# Tuning a nanobody against a copper-binding protein

The starting design is a nanobody that sits across several strands and neighbouring loops of its target, a copper-binding protein from Pseudomonadota.

Starting nanobody: QVQLVESGGGLVQAGGSLRLSCAASGLTSSILVMAWFRRAPGKEREFVAAIFLRIDMTYYADSVKGRFTISRDHAKNTVSLQMNSLRPEDTAVYYCAAGRPSSDATYYDEKLYDYWGQGTRVTVSA

Target: MKKMIVLIAALTLSAPLYAQPAAPAAAAASVMSDGVVRKIDTSTNKITLKHGPIANLDMPGMTMVFRVVSPTLLNNVKVGDTVKFRVEKINGAMTVMDIQPVK

Predicted complex (target, then binder):
Amino acid sequence: MKKMIVLIAALTLSAPLYAQPAAPAAAAASVMSDGVVRKIDTSTNKITLKHGPIANLDMPGMTMVFRVVSPTLLNNVKVGDTVKFRVEKINGAMTVMDIQPVK
Amino acid sequence: QVQLVESGGGLVQAGGSLRLSCAASGLTSSILVMAWFRRAPGKEREFVAAIFLRIDMTYYADSVKGRFTISRDHAKNTVSLQMNSLRPEDTAVYYCAAGRPSSDATYYDEKLYDYWGQGTRVTVSA
């Protein structure tokens, strides 16, 4: 029974616990992102945004098409508006959860 | 140098299936999206499907939604297009493409994509 316990404990503690959770991802879910409304499609309930970085999804600035969680969110904005918005990945789809014009 | 090579094209009966593959080499970390486009005889090239590489988000043209599936094999650095319930109007040359994020274009625009393969022919007989 010669000192094998020390070697096993050191190897098992360092690898799996430090590579896994991204606590910032949970906090970033509340973060609003910046964008400009490029297109609104009420027939498919989608919005096209030229957006800045989206931290909770590790997305750089680009132009993308998003679903909206509720069609009524499309009533709050118009093409050309500068907006703050929040997005989540819902069932594999980029979904705007909240969107408001910047005043 | 980024290179894209398509494979898996051929002749198939209507209602059949084919799986296309795109082998990518030389991809840089700035390449975030890969897509399939197609050109039917006498027509302009059109968007089919796209996948965003870091988050595995997928997008489809309405004409193929529910029949085609784009997927990625991270280990082999390949992107595939599973094509089910094929119709004669799916007859085209299919091109693999790769691009970077842009504020001036999005996934369905050809101009987003800086790199293109040579294409693989798909023929769907009635």

Numbering is sequential along each chain, not by antibody convention. The nanobody's first binding loop, CDR1, rests on target Pro60. CDR2 covers target Met59, Met62, Met64 and Met94 and forms a salt bridge with Asp58, while CDR3 hydrogen-bonds to target Thr63.

All structures and changes in binding here come from computation, not experiment. Each candidate adds one mutation to the template, the best design so far, and is compared with it.

## 1. What does leucine in place of Met57 do?

Result: The modelled interaction is about as strong, so the template stays.

In CDR2, methionine lies against target Lys89, Gly92, Ala93 and Met94. The shorter leucine keeps only Met94, but binder Tyr59 gains a hydrogen bond to the backbone of target Val65, which may compensate.

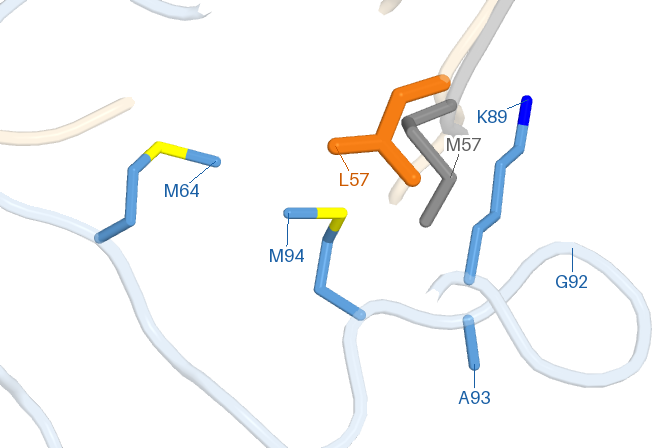
Leucine (orange) in place of binder Met57 (gray), with target Met64, Lys89, Gly92, Ala93 and Met94 in blue. Here and below, any dashes link polar atoms that lie close in one sampled model; only those that persist from model to model count as bonds in the text.

## 2. How does proline in place of Arg54 fare?

Result: This candidate comes out behind in the prediction.

The CDR2 arginine forms the salt bridge with target Asp58. Proline has no charge and restricts the backbone, and either could matter, but the new complex is too uncertain to show its contacts.

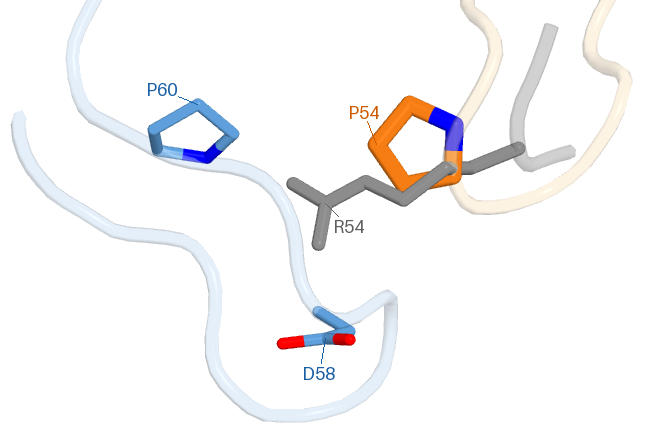
Proline in place of binder Arg54, with target Asp58 and Pro60.

## 3. What about aspartate in place of Met57?

Result: The modelled interaction gets weaker.

No reliable placement emerges for this candidate. Methionine's contacts around target Ala93 and Met94 are largely nonpolar, so a charged group is plausibly costly there, even with target Lys89 nearby.

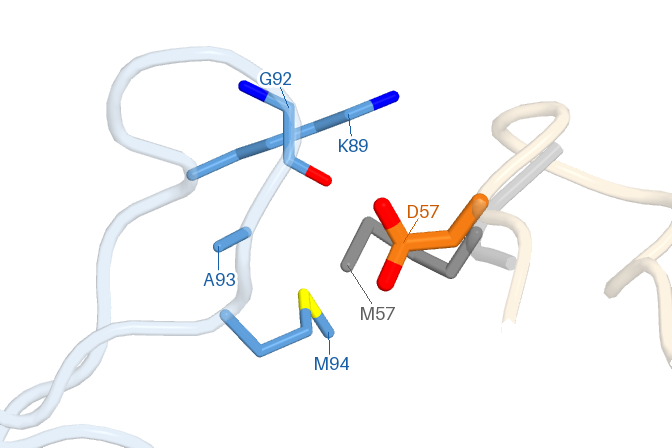
Aspartate in place of binder Met57, with target Lys89, Gly92, Ala93 and Met94.

## 4. What happens with leucine in place of Ile55?

Result: The prediction is essentially level, and isoleucine stays.

This CDR2 side chain shifts from target Met59 to target Leu57, while its backbone keeps a hydrogen bond to target Lys89. Binder Met57 picks up Met59 and releases target Gly92 and Ala93, suggesting an even trade.

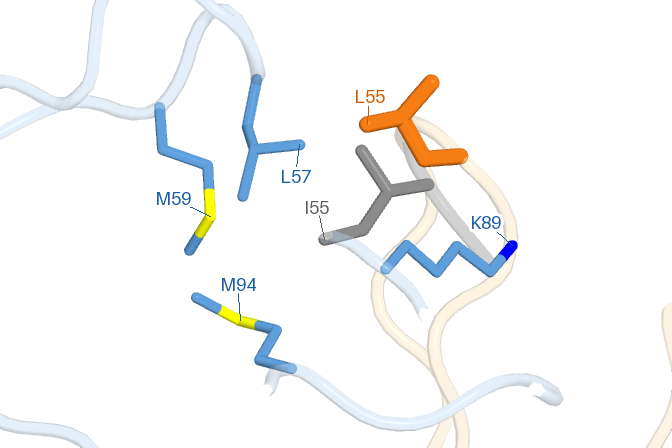
Leucine in place of binder Ile55, with target Leu57, Met59, Lys89 and Met94.

## 5. How does alanine in place of Ser103 compare?

Result: There is no clear predicted change, so serine remains.

Both versions of this CDR3 residue lean on target Lys50 and hydrogen-bond through their backbone to target Thr63. Neither contact appears to need serine's hydroxyl.

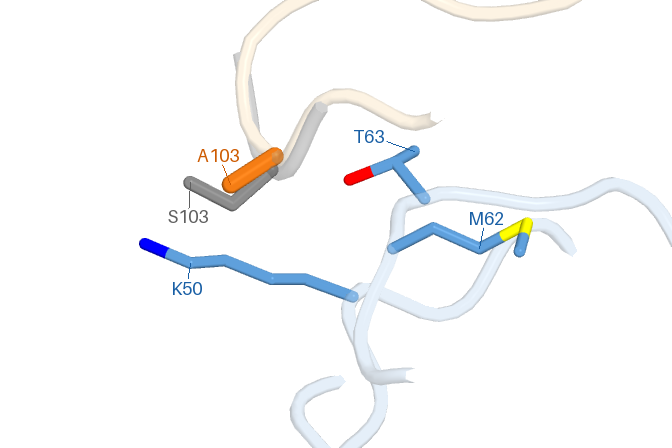
Alanine in place of binder Ser103, with target Lys50, Met62 and Thr63.

## 6. What does valine in place of Met57 do?

Result: It brings a predicted gain and joins the template.

Valine keeps target Lys89, Gly92 and Met94, giving up Ala93. Binder Ile55 now reaches Met94 and binder Tyr59 hydrogen-bonds to the backbone of target Val65, although binder Tyr107 leaves target Met64 and binder Lys65 nears the like-charged target Arg67. A compact nonpolar side chain may let CDR2 settle closer.

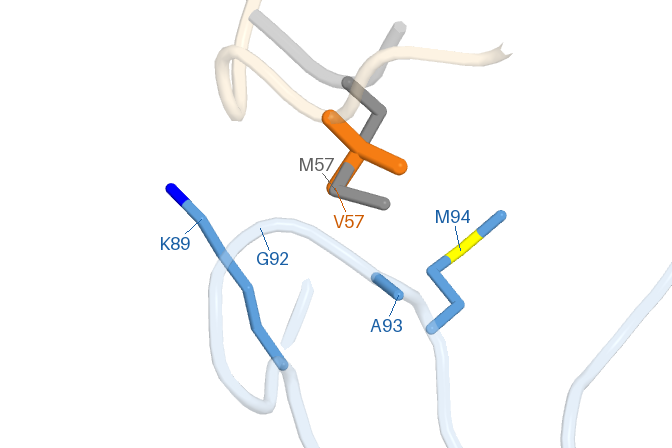
Valine in place of binder Met57, with target Lys89, Gly92, Ala93 and Met94.

## 7. What happens with tyrosine in place of Phe52?

Result: The candidate roughly ties in the prediction and is not kept.

Phenylalanine in CDR2 touches target Met62 and Met64, whereas tyrosine touches only Met64. New packing between binder Tyr59 and target Val65 may offset the difference.

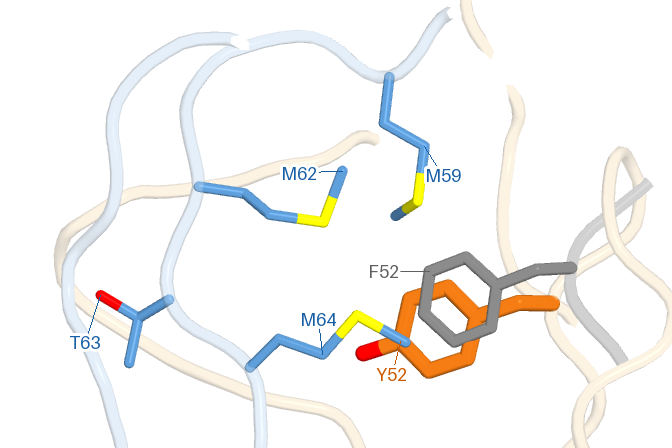
Tyrosine in place of binder Phe52, with target Met59, Met62, Thr63 and Met64.

## 8. How does tyrosine in place of Ser102 fare?

Result: The mutation gives a predicted loss.

This CDR3 serine pairs backbone to backbone with target Thr63. Tyrosine finds no consistent contact, and binder Ser103 slips off target Lys50, which forms a salt bridge with binder Asp104 instead. The bulky ring probably displaces the loop.

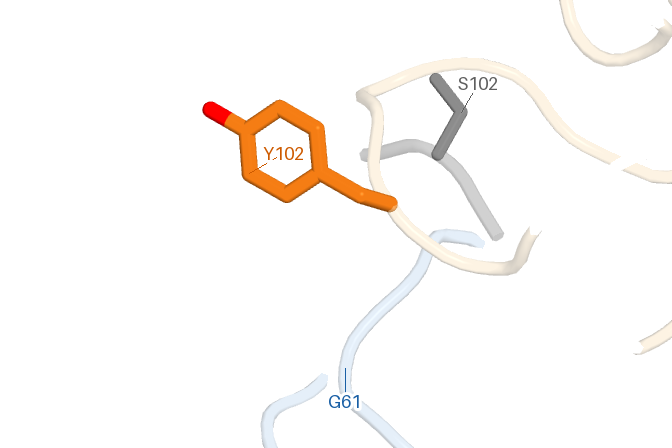
Tyrosine in place of binder Ser102, with target Gly61.

## 9. What about lysine in place of Arg54?

Result: Modelled binding holds about steady, and arginine stays.

Arginine makes a salt bridge with target Asp58 and a hydrogen bond to its backbone. Lysine keeps the positive charge but only grazes Asp58, so the close pairing appears dispensable.

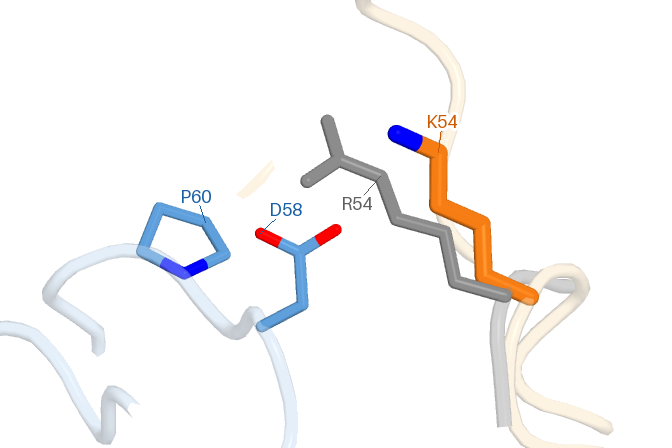
Lysine in place of binder Arg54, with target Asp58 and Pro60.

## 10. How does threonine in place of Ser102 compare?

Result: It falls behind the template in the prediction.

The backbone hydrogen bond to target Thr63 gives way to glancing contacts with Gly61, Met62 and Thr63, and binder Ser103 again loses target Lys50. Even one extra methyl group seems to disturb this stretch of CDR3.

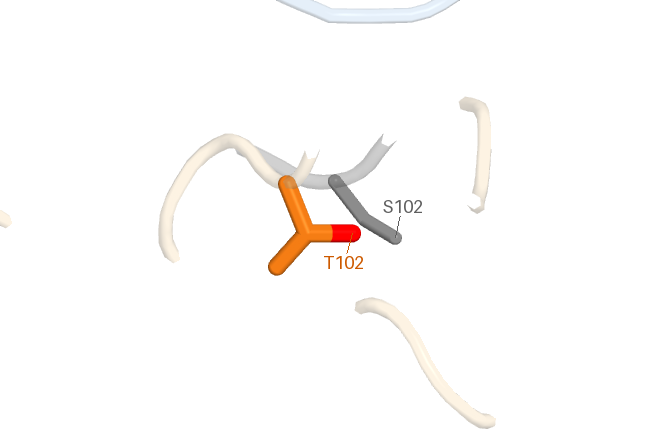
Threonine in place of binder Ser102, with no target residue near enough to draw.

## 11. What does phenylalanine in place of Leu32 do?

Result: The modelled interaction gets stronger, making this candidate the template.

From CDR1, leucine reaches only target Pro60, while phenylalanine also meets Met59 and Met62. Aromatic rings pack well against proline and methionine, which probably outweighs the hydrogen bond lost between binder Arg54 and the backbone of target Asp58.

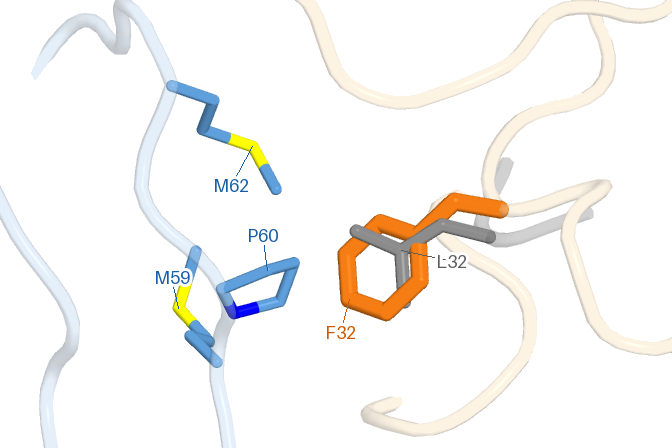
Phenylalanine in place of binder Leu32, with target Met59, Pro60 and Met62.

## 12. What happens with tyrosine in place of Pro101?

Result: The predicted loss is large.

Both residues contact target Pro60 and Met62, but further along CDR3, target Lys50 trades packing with binder Ser103 for a salt bridge with binder Asp104. That hardly explains so large a drop. Proline's rigidity may be holding the loop in shape.

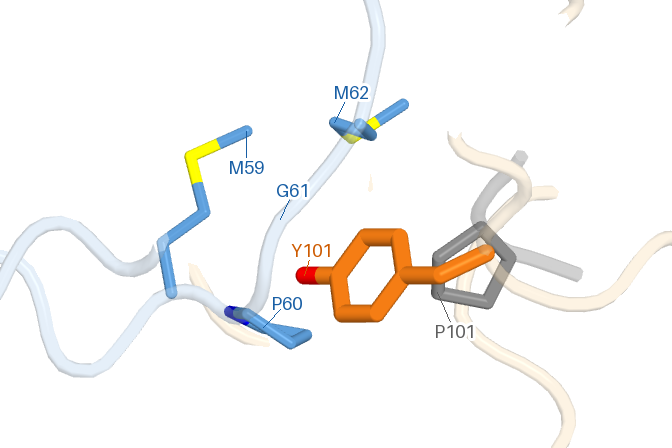
Tyrosine in place of binder Pro101, with target Met59, Pro60, Gly61 and Met62.

## 13. How does leucine in place of Tyr108 fare?

Result: The modelled interaction gets much weaker.

This CDR3 tyrosine merely brushes target Val65, and leucine makes no lasting contact. However, binder Thr106 loses its hydrogen bond to the backbone of target Thr63, suggesting that the ring braces the loop.

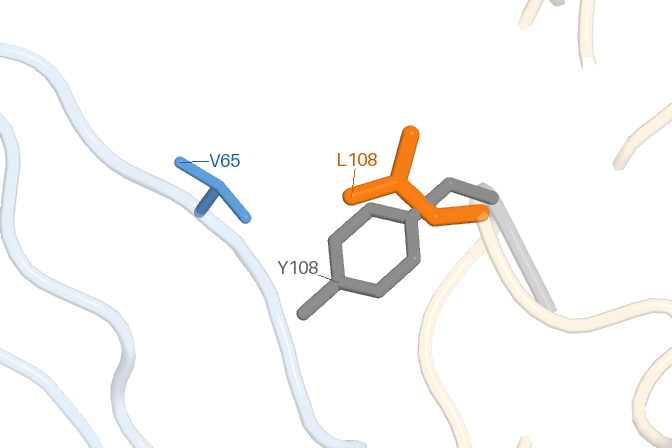
Leucine in place of binder Tyr108, with target Val65.

## 14. What about glutamate in place of Asp56?

Result: The prediction hardly moves, and aspartate remains.

Both acidic side chains only skim target Lys89 from CDR2. The charge is the same, and the added length finds no new partner.

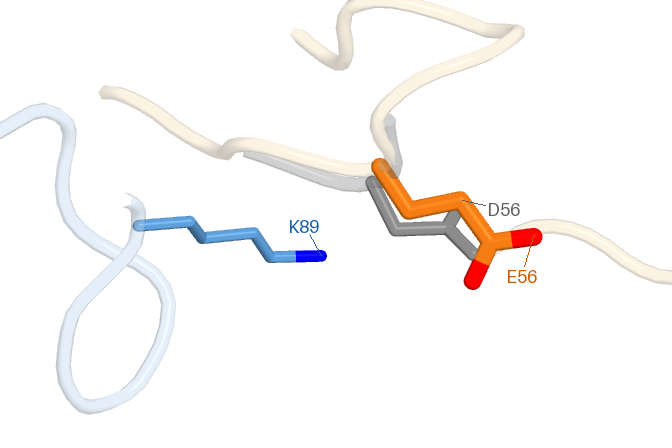
Glutamate in place of binder Asp56, with target Lys89.

## 15. How does tyrosine in place of Phe52 fare on the current template?

Result: It comes out ahead in the prediction and is carried forward.

Both rings lie against target Met64, so the contacts do not explain the gain. The template has acquired Phe32 since candidate 7, and binder Phe52 no longer touches target Met62, so tyrosine may now have less to give up.

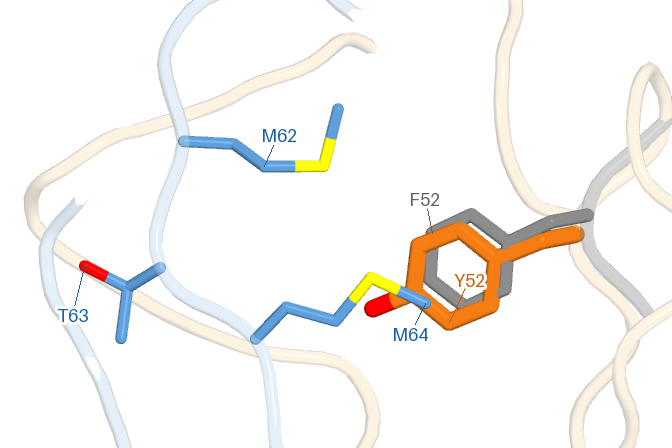
Tyrosine in place of binder Phe52, with target Met62, Thr63 and Met64.

## 16. What does asparagine in place of Val57 do?

Result: Predicted binding weakens, so valine stays.

Valine contacts target Lys89 and Met94, and asparagine retains only Met94. As with aspartate, a polar group seems poorly matched to methionine and the hydrocarbon stem of lysine.

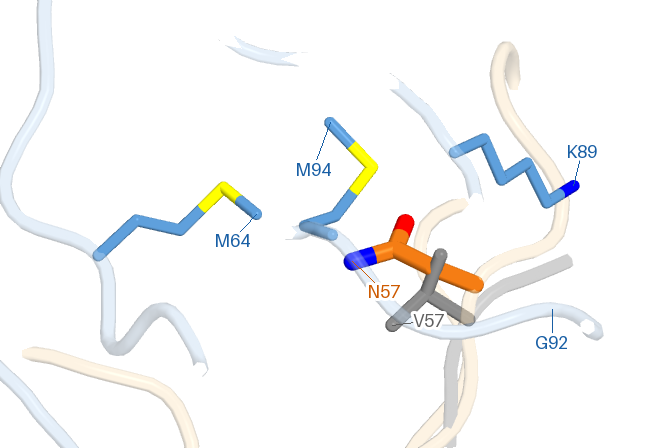
Asparagine in place of binder Val57, with target Met64, Lys89, Gly92 and Met94.

## 17. How does glycine in place of Ser103 compare?

Result: The two are about even in the prediction, and serine is kept.

Glycine preserves the backbone hydrogen bond to target Thr63 but loses target Lys50, while binder Tyr59 stops packing against target Val65. Together with alanine, this suggests that the backbone matters most here.

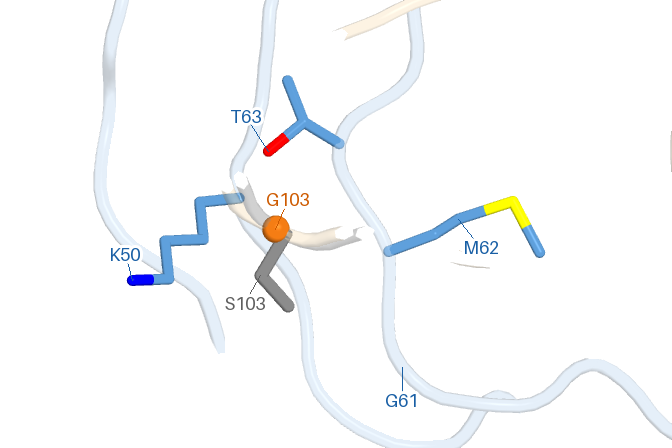
Glycine in place of binder Ser103, with target Lys50, Gly61, Met62 and Thr63.

## The final design and what the target wants

The best design is candidate 15, with phenylalanine in place of Leu32, tyrosine in place of Phe52 and valine in place of Met57. It comes out far ahead of the start in the prediction, with a confidently modelled interface.

Final nanobody: QVQLVESGGGLVQAGGSLRLSCAASGLTSSIFVMAWFRRAPGKEREFVAAIYLRIDVTYYADSVKGRFTISRDHAKNTVSLQMNSLRPEDTAVYYCAAGRPSSDATYYDEKLYDYWGQGTRVTVSA

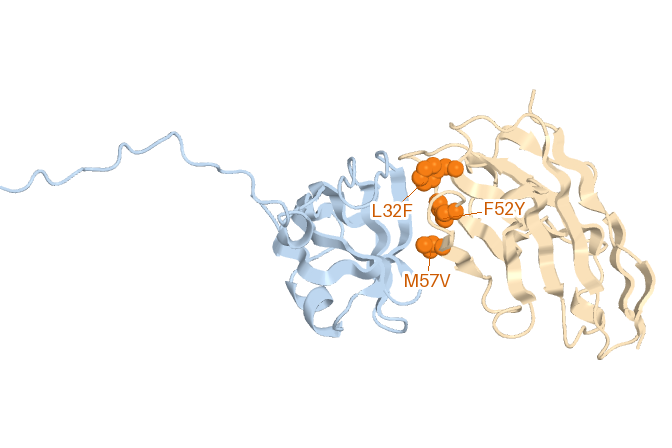
The final complex, with the target in pale blue, the binder in pale orange and its changed side chains, Phe32, Tyr52 and Val57, as orange spheres.

The predictions favor covering this target's methionine-rich surface with aromatic and nonpolar side chains. That means binder Phe32 on target Pro60 and Met62, binder Tyr52 on target Met64 (an advantage seen only alongside Phe32), and a compact valine at binder position 57 against target Lys89 and Met94. Binder position 55 accepts isoleucine or leucine, and position 54 takes arginine or lysine near target Asp58.

They also favor a CDR3 that keeps its hydrogen bonds to target Thr63, made by binder Ser102, Ser103 and Thr106 and apparently supported by Pro101 and Tyr108. Position 103 tolerates alanine or glycine. The binder mutations to avoid, as modelled, are aspartate or asparagine at 57, proline at 54, tyrosine at 101, added bulk at 102 and leucine at 108.